Notebook on nanobody candidates against a barstar family protein

An arginine stands out at this site. It sits on a strand of the target, with a proline before it and a valine after it, and most of the surface around it is greasy: leucines on one helix, alanine and glycine at that helix's end, and a further alanine on a second helix. The only acidic side chain close by is a glutamate on that second helix. A binder here has to cover a largely nonpolar patch and also deal with two charges of opposite sign.

The target is a barstar family protein from Actinomycetota; the family's namesake is known for inhibiting the ribonuclease barnase. The binder is a nanobody of 124 residues. Structures and binding outcomes alike are computed here, not measured, and whether any candidate really binds is unknown.

Target sequence: MSRPERVPGPLRAVLLAVGAAGCTPRVVSGPASKAEFLDAVAEAFAFPPWFGRNYDALADCLADLSWLPGGRFALVWVGWERLRAADPAAFDVLQEILAAAVTADRLAVYLVDDPPG

Starting nanobody: QVQLQESGGGLVQAGGSLRLSCTVSGRTSSVYLSGWFRQAAGKGREFVAAMDESGGDTYHTDSVKGRFTISKDSAKNTMYLQMNSLKPEDTAVYYCAHLELISSRRFEKFIWNWGQGTQVTVSS

Numbering runs sequentially along each chain, so the nanobody positions do not follow an antibody numbering scheme. The arginine is target R26, its strand neighbours are P25 and V27, and the glutamate is E43. The leucine helix carries L11, R12, L15 and L16, then G19 and A20; A44 lies beside E43. In the starting model, binder CDR1 places Y32 on L15 and L33 on R12 and L16. CDR2 adds A50 on L16 and Y59 on R12. The long CDR3 covers the rest, with L99 and F110 on L15, W112 on L16 and G19, and R106 beside E43. Each candidate below is compared with the template, meaning the best design so far.

1. With Y59R/L99Q in place, the binder is predicted to underperform the template by a wide margin. In the template, Y59 of CDR2 packs on target R12 and hydrogen-bonds to it, while L99 of CDR3 packs on target L15. The model of the candidate gives no pose firm enough to read new contacts from. A likely reason is polarity and charge: R59 brings a positive charge to a positive residue, and Q99 puts an amide against a leucine. The two mutations come together, so neither can be blamed alone. The template is unchanged.

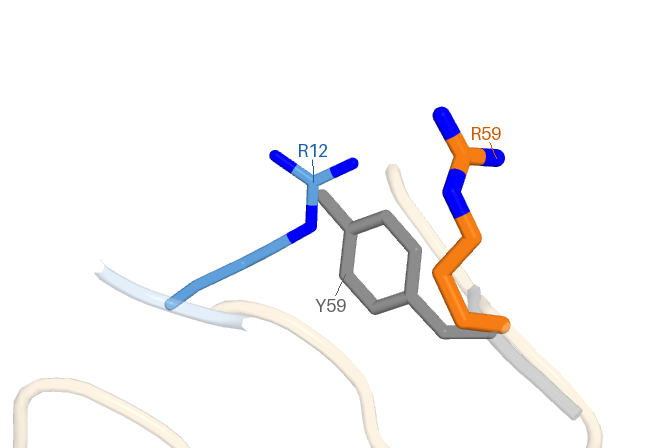
Close-up of Y59R laid onto the earlier design's pose, with the old side chain in gray, the new one in orange and target residue R12 in blue. Dashes in these pictures mark polar contacts in a single prediction; only those that persist from model to model count as bonds in the text.

2. Quick pass on K109R: it seems to help binding, by prediction. K109 lies in CDR3 and packs on target R26, an awkward partner because both are positively charged. R109 keeps that packing and that like charge, but its side chain also gains a hydrogen bond to the backbone of target E43. This extra bond probably accounts for the gain, even though binder R106 no longer packs on E43. R109 enters the template.

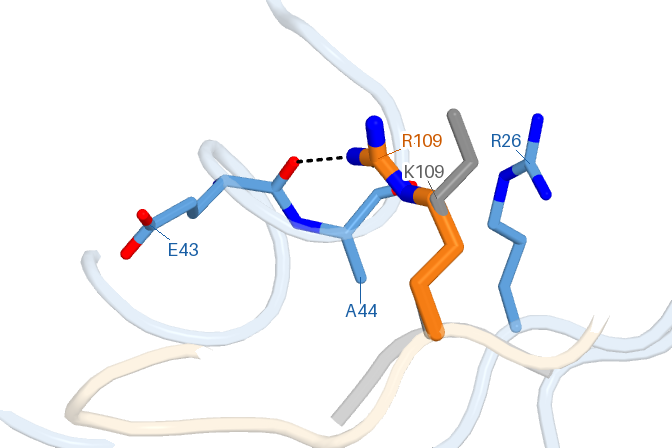
Close-up of K109R, with target residues R26, E43 and A44.

3. In our computational screen, R109F is predicted to leave binding about unchanged. R109 packs on target R26 and reaches the backbone of E43. F109 gives up the hydrogen bond but still packs on R26, and it removes the like charge. The loss and the relief may roughly cancel. Position 109 therefore looks tolerant, at least between these two side chains. The template keeps R109.

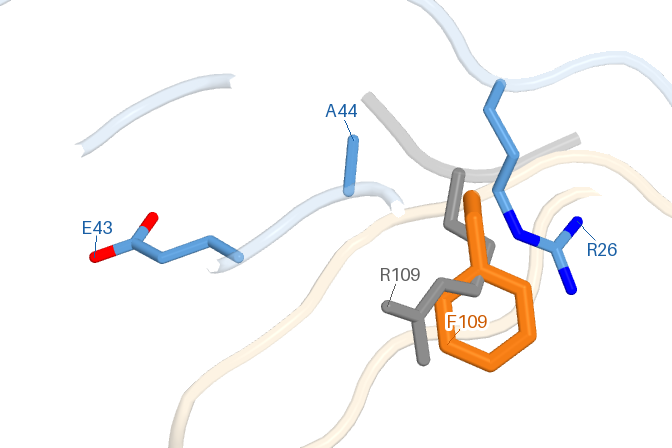
Close-up of R109F, with target residues R26, E43 and A44.

4. With W112F in place, the binder is predicted to fall far behind the template. W112, near the end of CDR3, packs on target L16, G19 and P25, and its side chain hydrogen-bonds to the backbone of L15. F112 holds on to G19 alone. Phenylalanine is aromatic too, but it is smaller and cannot form a side-chain hydrogen bond, which likely explains the drop. Framework residue F37 gains packing on L16, and that does not make up for it. W112 stays in the template.

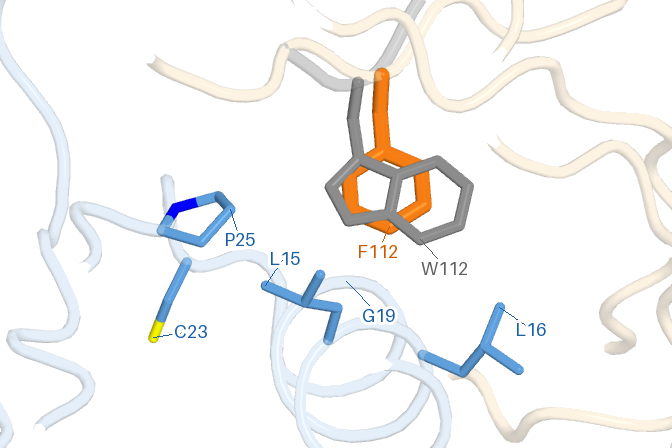
Close-up of W112F, with target residues L15, L16, G19, C23 and P25.

5. Quick pass on I111N: it seems to help binding, again by prediction. I111 sits in CDR3 between two residues that do touch the target, yet it has no steady contact of its own. N111 comes only lightly into touch with target T24 and R26. Elsewhere, F37 now packs on L16 and E108 on V27. A polar side chain may simply suit this spot beside an arginine better than a greasy one, though such light contacts explain only part of the result. N111 joins R109 in the template.

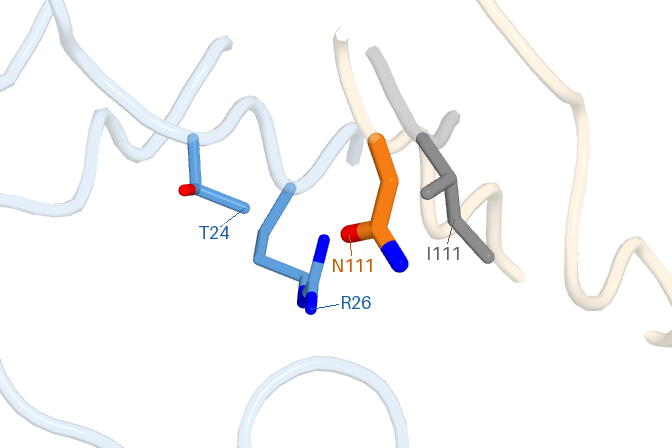
Close-up of I111N, with target residues T24 and R26.

6. In our computational screen, L99D is predicted to weaken binding severely. L99 packs on target L15, in the greasy part of the site. With D99 the model no longer settles on a trustworthy pose, so there are no new contacts to compare. The likely reason is charge: an aspartate gains nothing from a leucine and pays to leave water. This mutation is made alone, so the effect belongs to position 99. The template keeps L99.

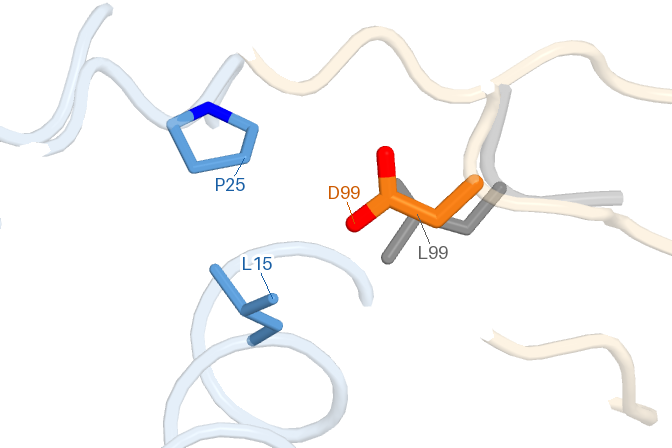
Close-up of L99D, with target residues L15 and P25.

7. With Y32R/A50S in place, the binder is predicted to do worse than the template. Y32 of CDR1 packs on target L15, and R32 finds no steady partner on the target. A50 of CDR2 packs on L16, and S50 still does. The contacts thus point towards the lost aromatic packing at position 32, but with two mutations made together that remains a suspicion. Neither is carried forward.

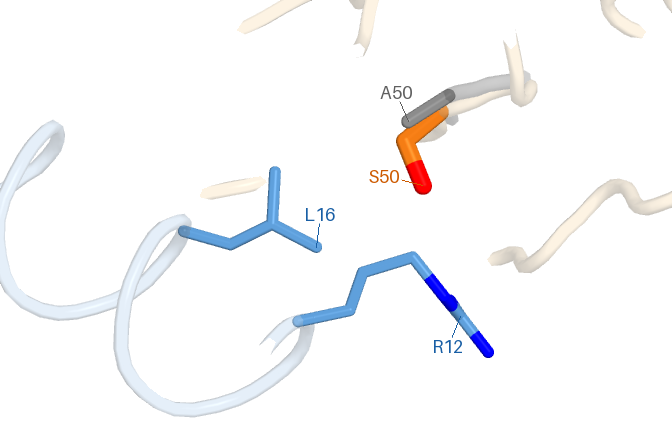
Close-up of A50S, with target residues R12 and L16.

8. Quick pass on Y59S/F110S: it seems to hurt binding badly, as modelled. Y59 packs on target R12 and hydrogen-bonds to it. F110, in CDR3, packs on L15, P25 and V27, while its backbone bonds with P25 and R26. No reliable pose emerges for the candidate. Serine is small and polar, so both positions probably lose most of their packing surface. The shares of the two mutations cannot be separated. The template stands.

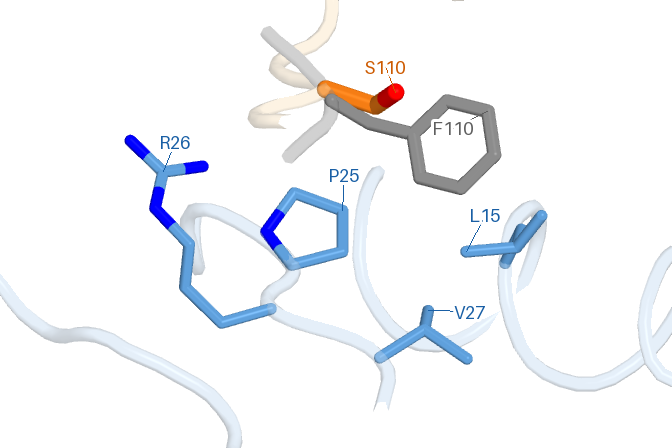
Close-up of F110S laid onto the earlier design's pose, with target residues L15, P25, R26 and V27.

9. In our computational screen, R106K/W112S is predicted to weaken binding by a large margin. R106 of CDR3 forms a salt bridge with target E43, and W112 packs on L16, G19 and P25 while bonding to the backbone of L15. The candidate's pose is too uncertain to interpret. K106 would keep the positive charge, whereas S112 gives up the whole aromatic ring, so the larger chemical change is at 112. That is an inference, since the pair is not split here. Both old residues stay.

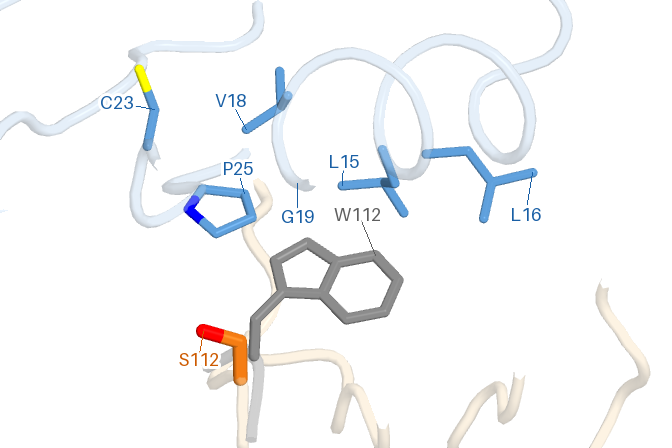
Close-up of W112S laid onto the earlier design's pose, with target residues L15, L16, V18, G19, C23 and P25.

10. With E108Q/F110L in place, the binder is predicted to outperform the template. E108 packs on target V27 and pairs with it backbone to backbone. Q108 keeps the backbone pairing and packs on E43 and A44 instead. L110 loses the packing of F110 on L15, P25 and V27, keeping only a backbone hydrogen bond to R26. Around them, F107 moves from E43 and A44 to L11 and V27, while R109 packs on A44 and sheds its like-charge clash with R26. Removing a negative charge near E43 may help, but the credit belongs to the pair. Both mutations enter the template.

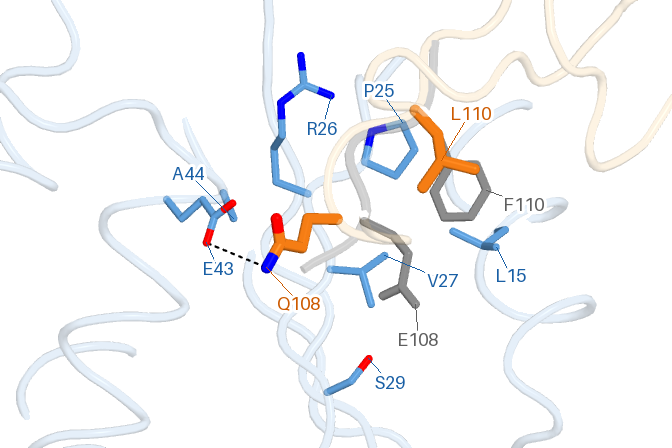
Close-up of E108Q and F110L, with target residues L15, P25, R26, V27, S29, E43 and A44.

11. Quick pass on W112F, now on the updated template: it seems to hurt binding, and the predicted loss is large. W112 still packs on target L16, G19 and P25 and bonds to the backbone of L15. F112 ends up with no steady target contact, and the whole pose shifts. F107 lets go of L11, and Q108 leaves E43 and A44. The smaller ring, without a hydrogen-bonding group, probably fails to anchor this end of CDR3. W112 stays.

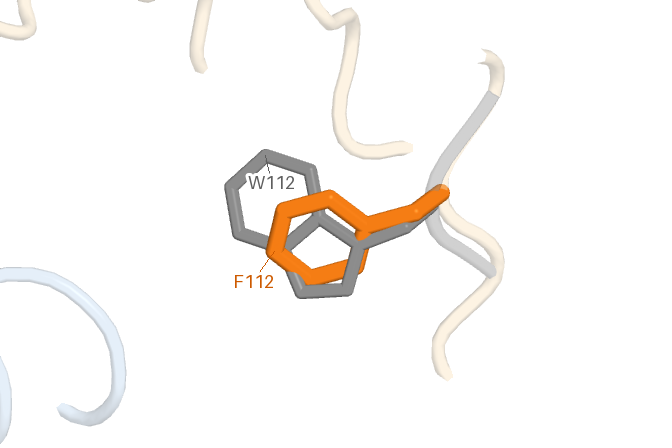
Close-up of W112F, with the old binder laid onto the new pose and no target residue close enough to be drawn.

12. In our computational screen, S104P/W112F is predicted to strengthen binding. The template is the same one on which W112F alone does far worse, so adding P104 is what separates the two candidates. Neither S104 nor P104 makes a steady contact with the target. F112 now packs on target G19 and P25, though it gives up L16 and the bond to the L15 backbone. Proline is rigid, and it may help hold CDR3 in a shape that lets the phenylalanine sit well; the contacts alone do not show this. S104P is not tested without W112F. Both mutations join the template.

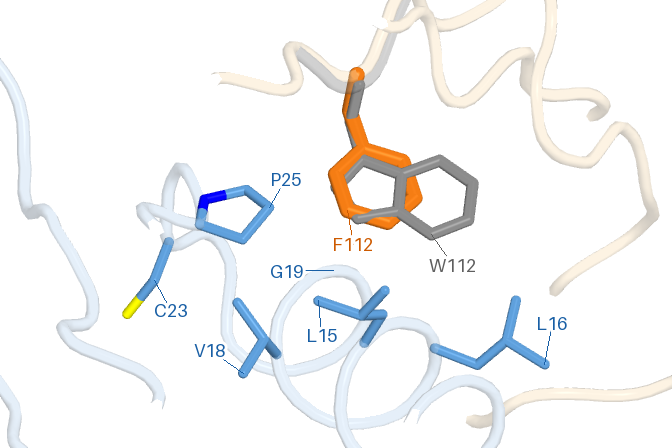
Close-up of W112F, with target residues L15, L16, V18, G19, C23 and P25.

13. With L110N in place, the binder is predicted to underperform the template heavily. L110 has one listed contact, a hydrogen bond from its backbone to target R26, and the candidate yields no dependable pose. A backbone bond does not in itself call for a particular side chain, so the contacts leave the result largely unexplained. Polarity is the likeliest factor, as asparagine replaces a greasy residue. L110 stays.

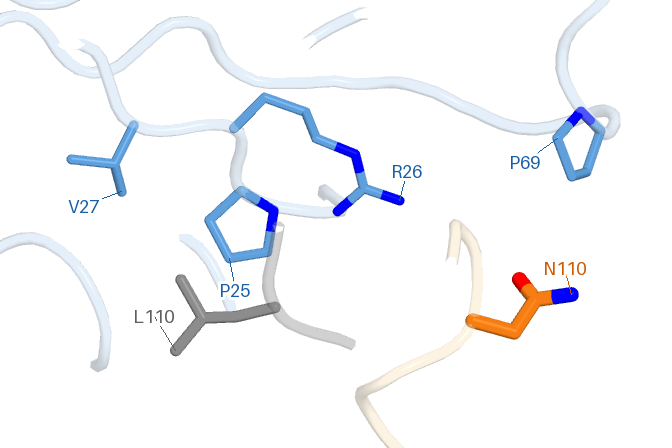
Close-up of L110N laid onto the earlier design's pose, with target residues P25, R26, V27 and P69.

14. Quick pass on Y59D/L99F: it seems to hurt binding, strongly so in the prediction. The contacts suggest otherwise. Y59 packs on target R12, while D59 packs on P10 and R12 and forms a salt bridge with R12. L99 packs on L15, while F99 reaches L15, G19 and P25. The binder, however, settles into a different pose, and these local gains do not account for the poor result. The pair cannot be divided, and the template is kept.

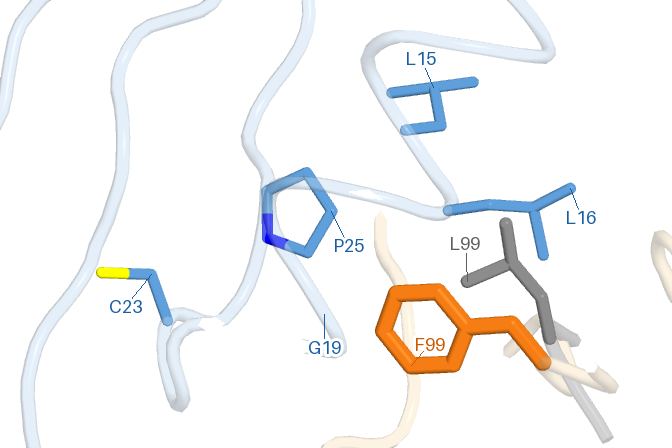
Close-up of L99F, with target residues L15, L16, G19, C23 and P25.

15. In our computational screen, Y32R is predicted to weaken binding greatly. Y32 packs on target L15 from CDR1. With R32 the pose is no longer clear enough to trust. The arginine swaps an aromatic ring for a charge facing a leucine, which probably costs more than it returns. Here the mutation stands alone, which supports the earlier suspicion about this position. Y32 stays in the template.

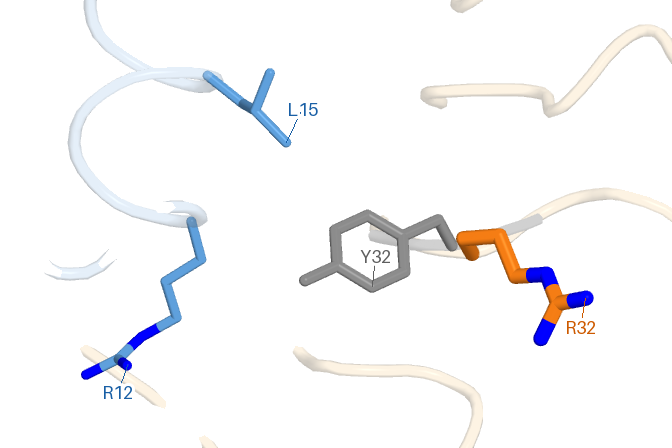
Close-up of Y32R laid onto the earlier design's pose, with target residues R12 and L15.

16. With Q108M/N111L in place, the binder is predicted to trail the template by a long way. Q108 hydrogen-bonds to target E43 and packs on A44, and N111 hydrogen-bonds to R26. M108 keeps the backbone pairing with V27 and packs on L11 and V27, but L111 has no steady contact. L110 gains packing on L15 and P25, yet the salt bridge from R106 to E43 disappears. Greasy side chains cannot replace the lost polar bonds to the two charged residues, a plausible reason for the drop. The pair shares the blame.

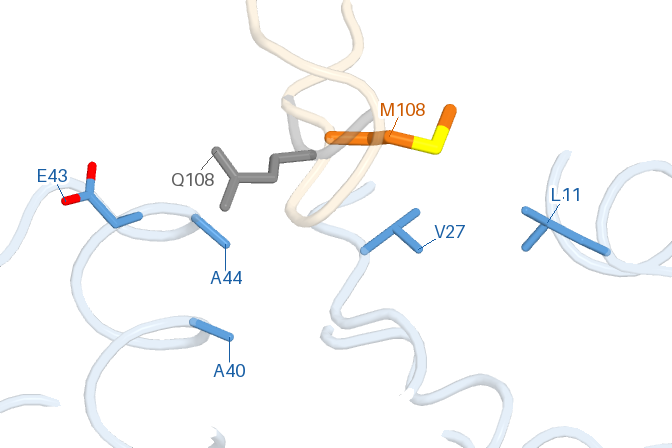
Close-up of Q108M, with target residues L11, V27, A40, E43 and A44.

17. Quick pass on L33W: it seems to hurt binding, with a large predicted loss. L33 of CDR1 packs on target R12 and L16. The model finds no convincing pose for W33, so any new contacts stay unknown. Tryptophan is much bulkier than leucine, and there may be no room for it. L33 is retained.

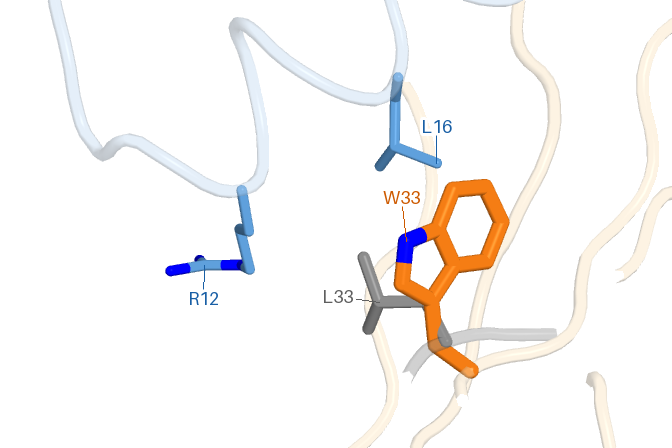
Close-up of L33W laid onto the earlier design's pose, with target residues R12 and L16.

18. In our computational screen, L33Y is predicted to weaken binding by a large margin. The same leucine, packed on target R12 and L16, gives way to a ring with a hydroxyl group, and again the pose is not reliable. Tyrosine is also larger than leucine, so size remains a reasonable explanation for both aromatic replacements. The template keeps L33.

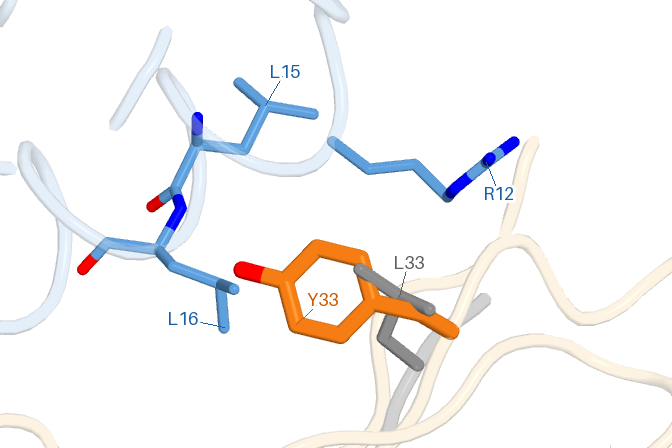
Close-up of L33Y, with target residues R12, L15 and L16.

The best design overall is the template formed in trial 12. It differs from the start by S104P, E108Q, K109R, F110L, I111N and W112F, and it is predicted to bind far better than the starting nanobody.

Final nanobody: QVQLQESGGGLVQAGGSLRLSCTVSGRTSSVYLSGWFRQAAGKGREFVAAMDESGGDTYHTDSVKGRFTISKDSAKNTMYLQMNSLKPEDTAVYYCAHLELISPRRFQRLNFNWGQGTQVTVSS

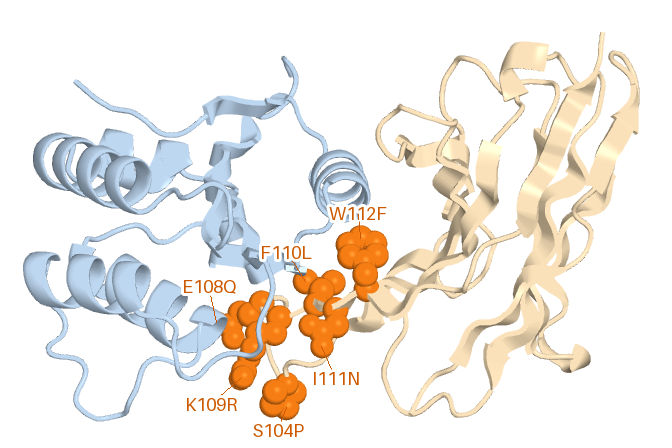
The whole final complex, with the target in pale blue, the binder in pale orange and the side chains that differ from the start as orange spheres.

What this target wants from a binder, as far as the predictions go, is a greasy cover over the leucine helix and a polar CDR3 edge for R26 and E43. For the helix, they favor leucine at 33, where both larger aromatics do far worse, and tyrosine at 32, where arginine fails alone. Leucine is favored at 99: aspartate fails alone, while glutamine and phenylalanine fail only in company. Tyrosine at 59, on R12, is the safe choice, but all its replacements are tested alongside another mutation, so its own weight is uncertain.

Along CDR3, the predictions favor arginine at 109, with phenylalanine about equal, and asparagine at 111, where it comes to bond with R26. Glutamine at 108 bonds with E43, and leucine at 110 arrives with it, so their separate shares are unknown; asparagine at 110 fares far worse. Arginine at 106 is worth keeping for its salt bridge with E43, though lysine is tried only together with a damaging-looking change at 112. Position 112 wants an aromatic ring: tryptophan serves well with S104, and phenylalanine does so only once P104 is present.

The things to avoid are charge or added polarity against the leucines, extra bulk at 33, and greasy replacements where CDR3 meets R26 and E43. One caution applies throughout: a new salt bridge or wider packing does not guarantee a better prediction if the binder's overall pose changes.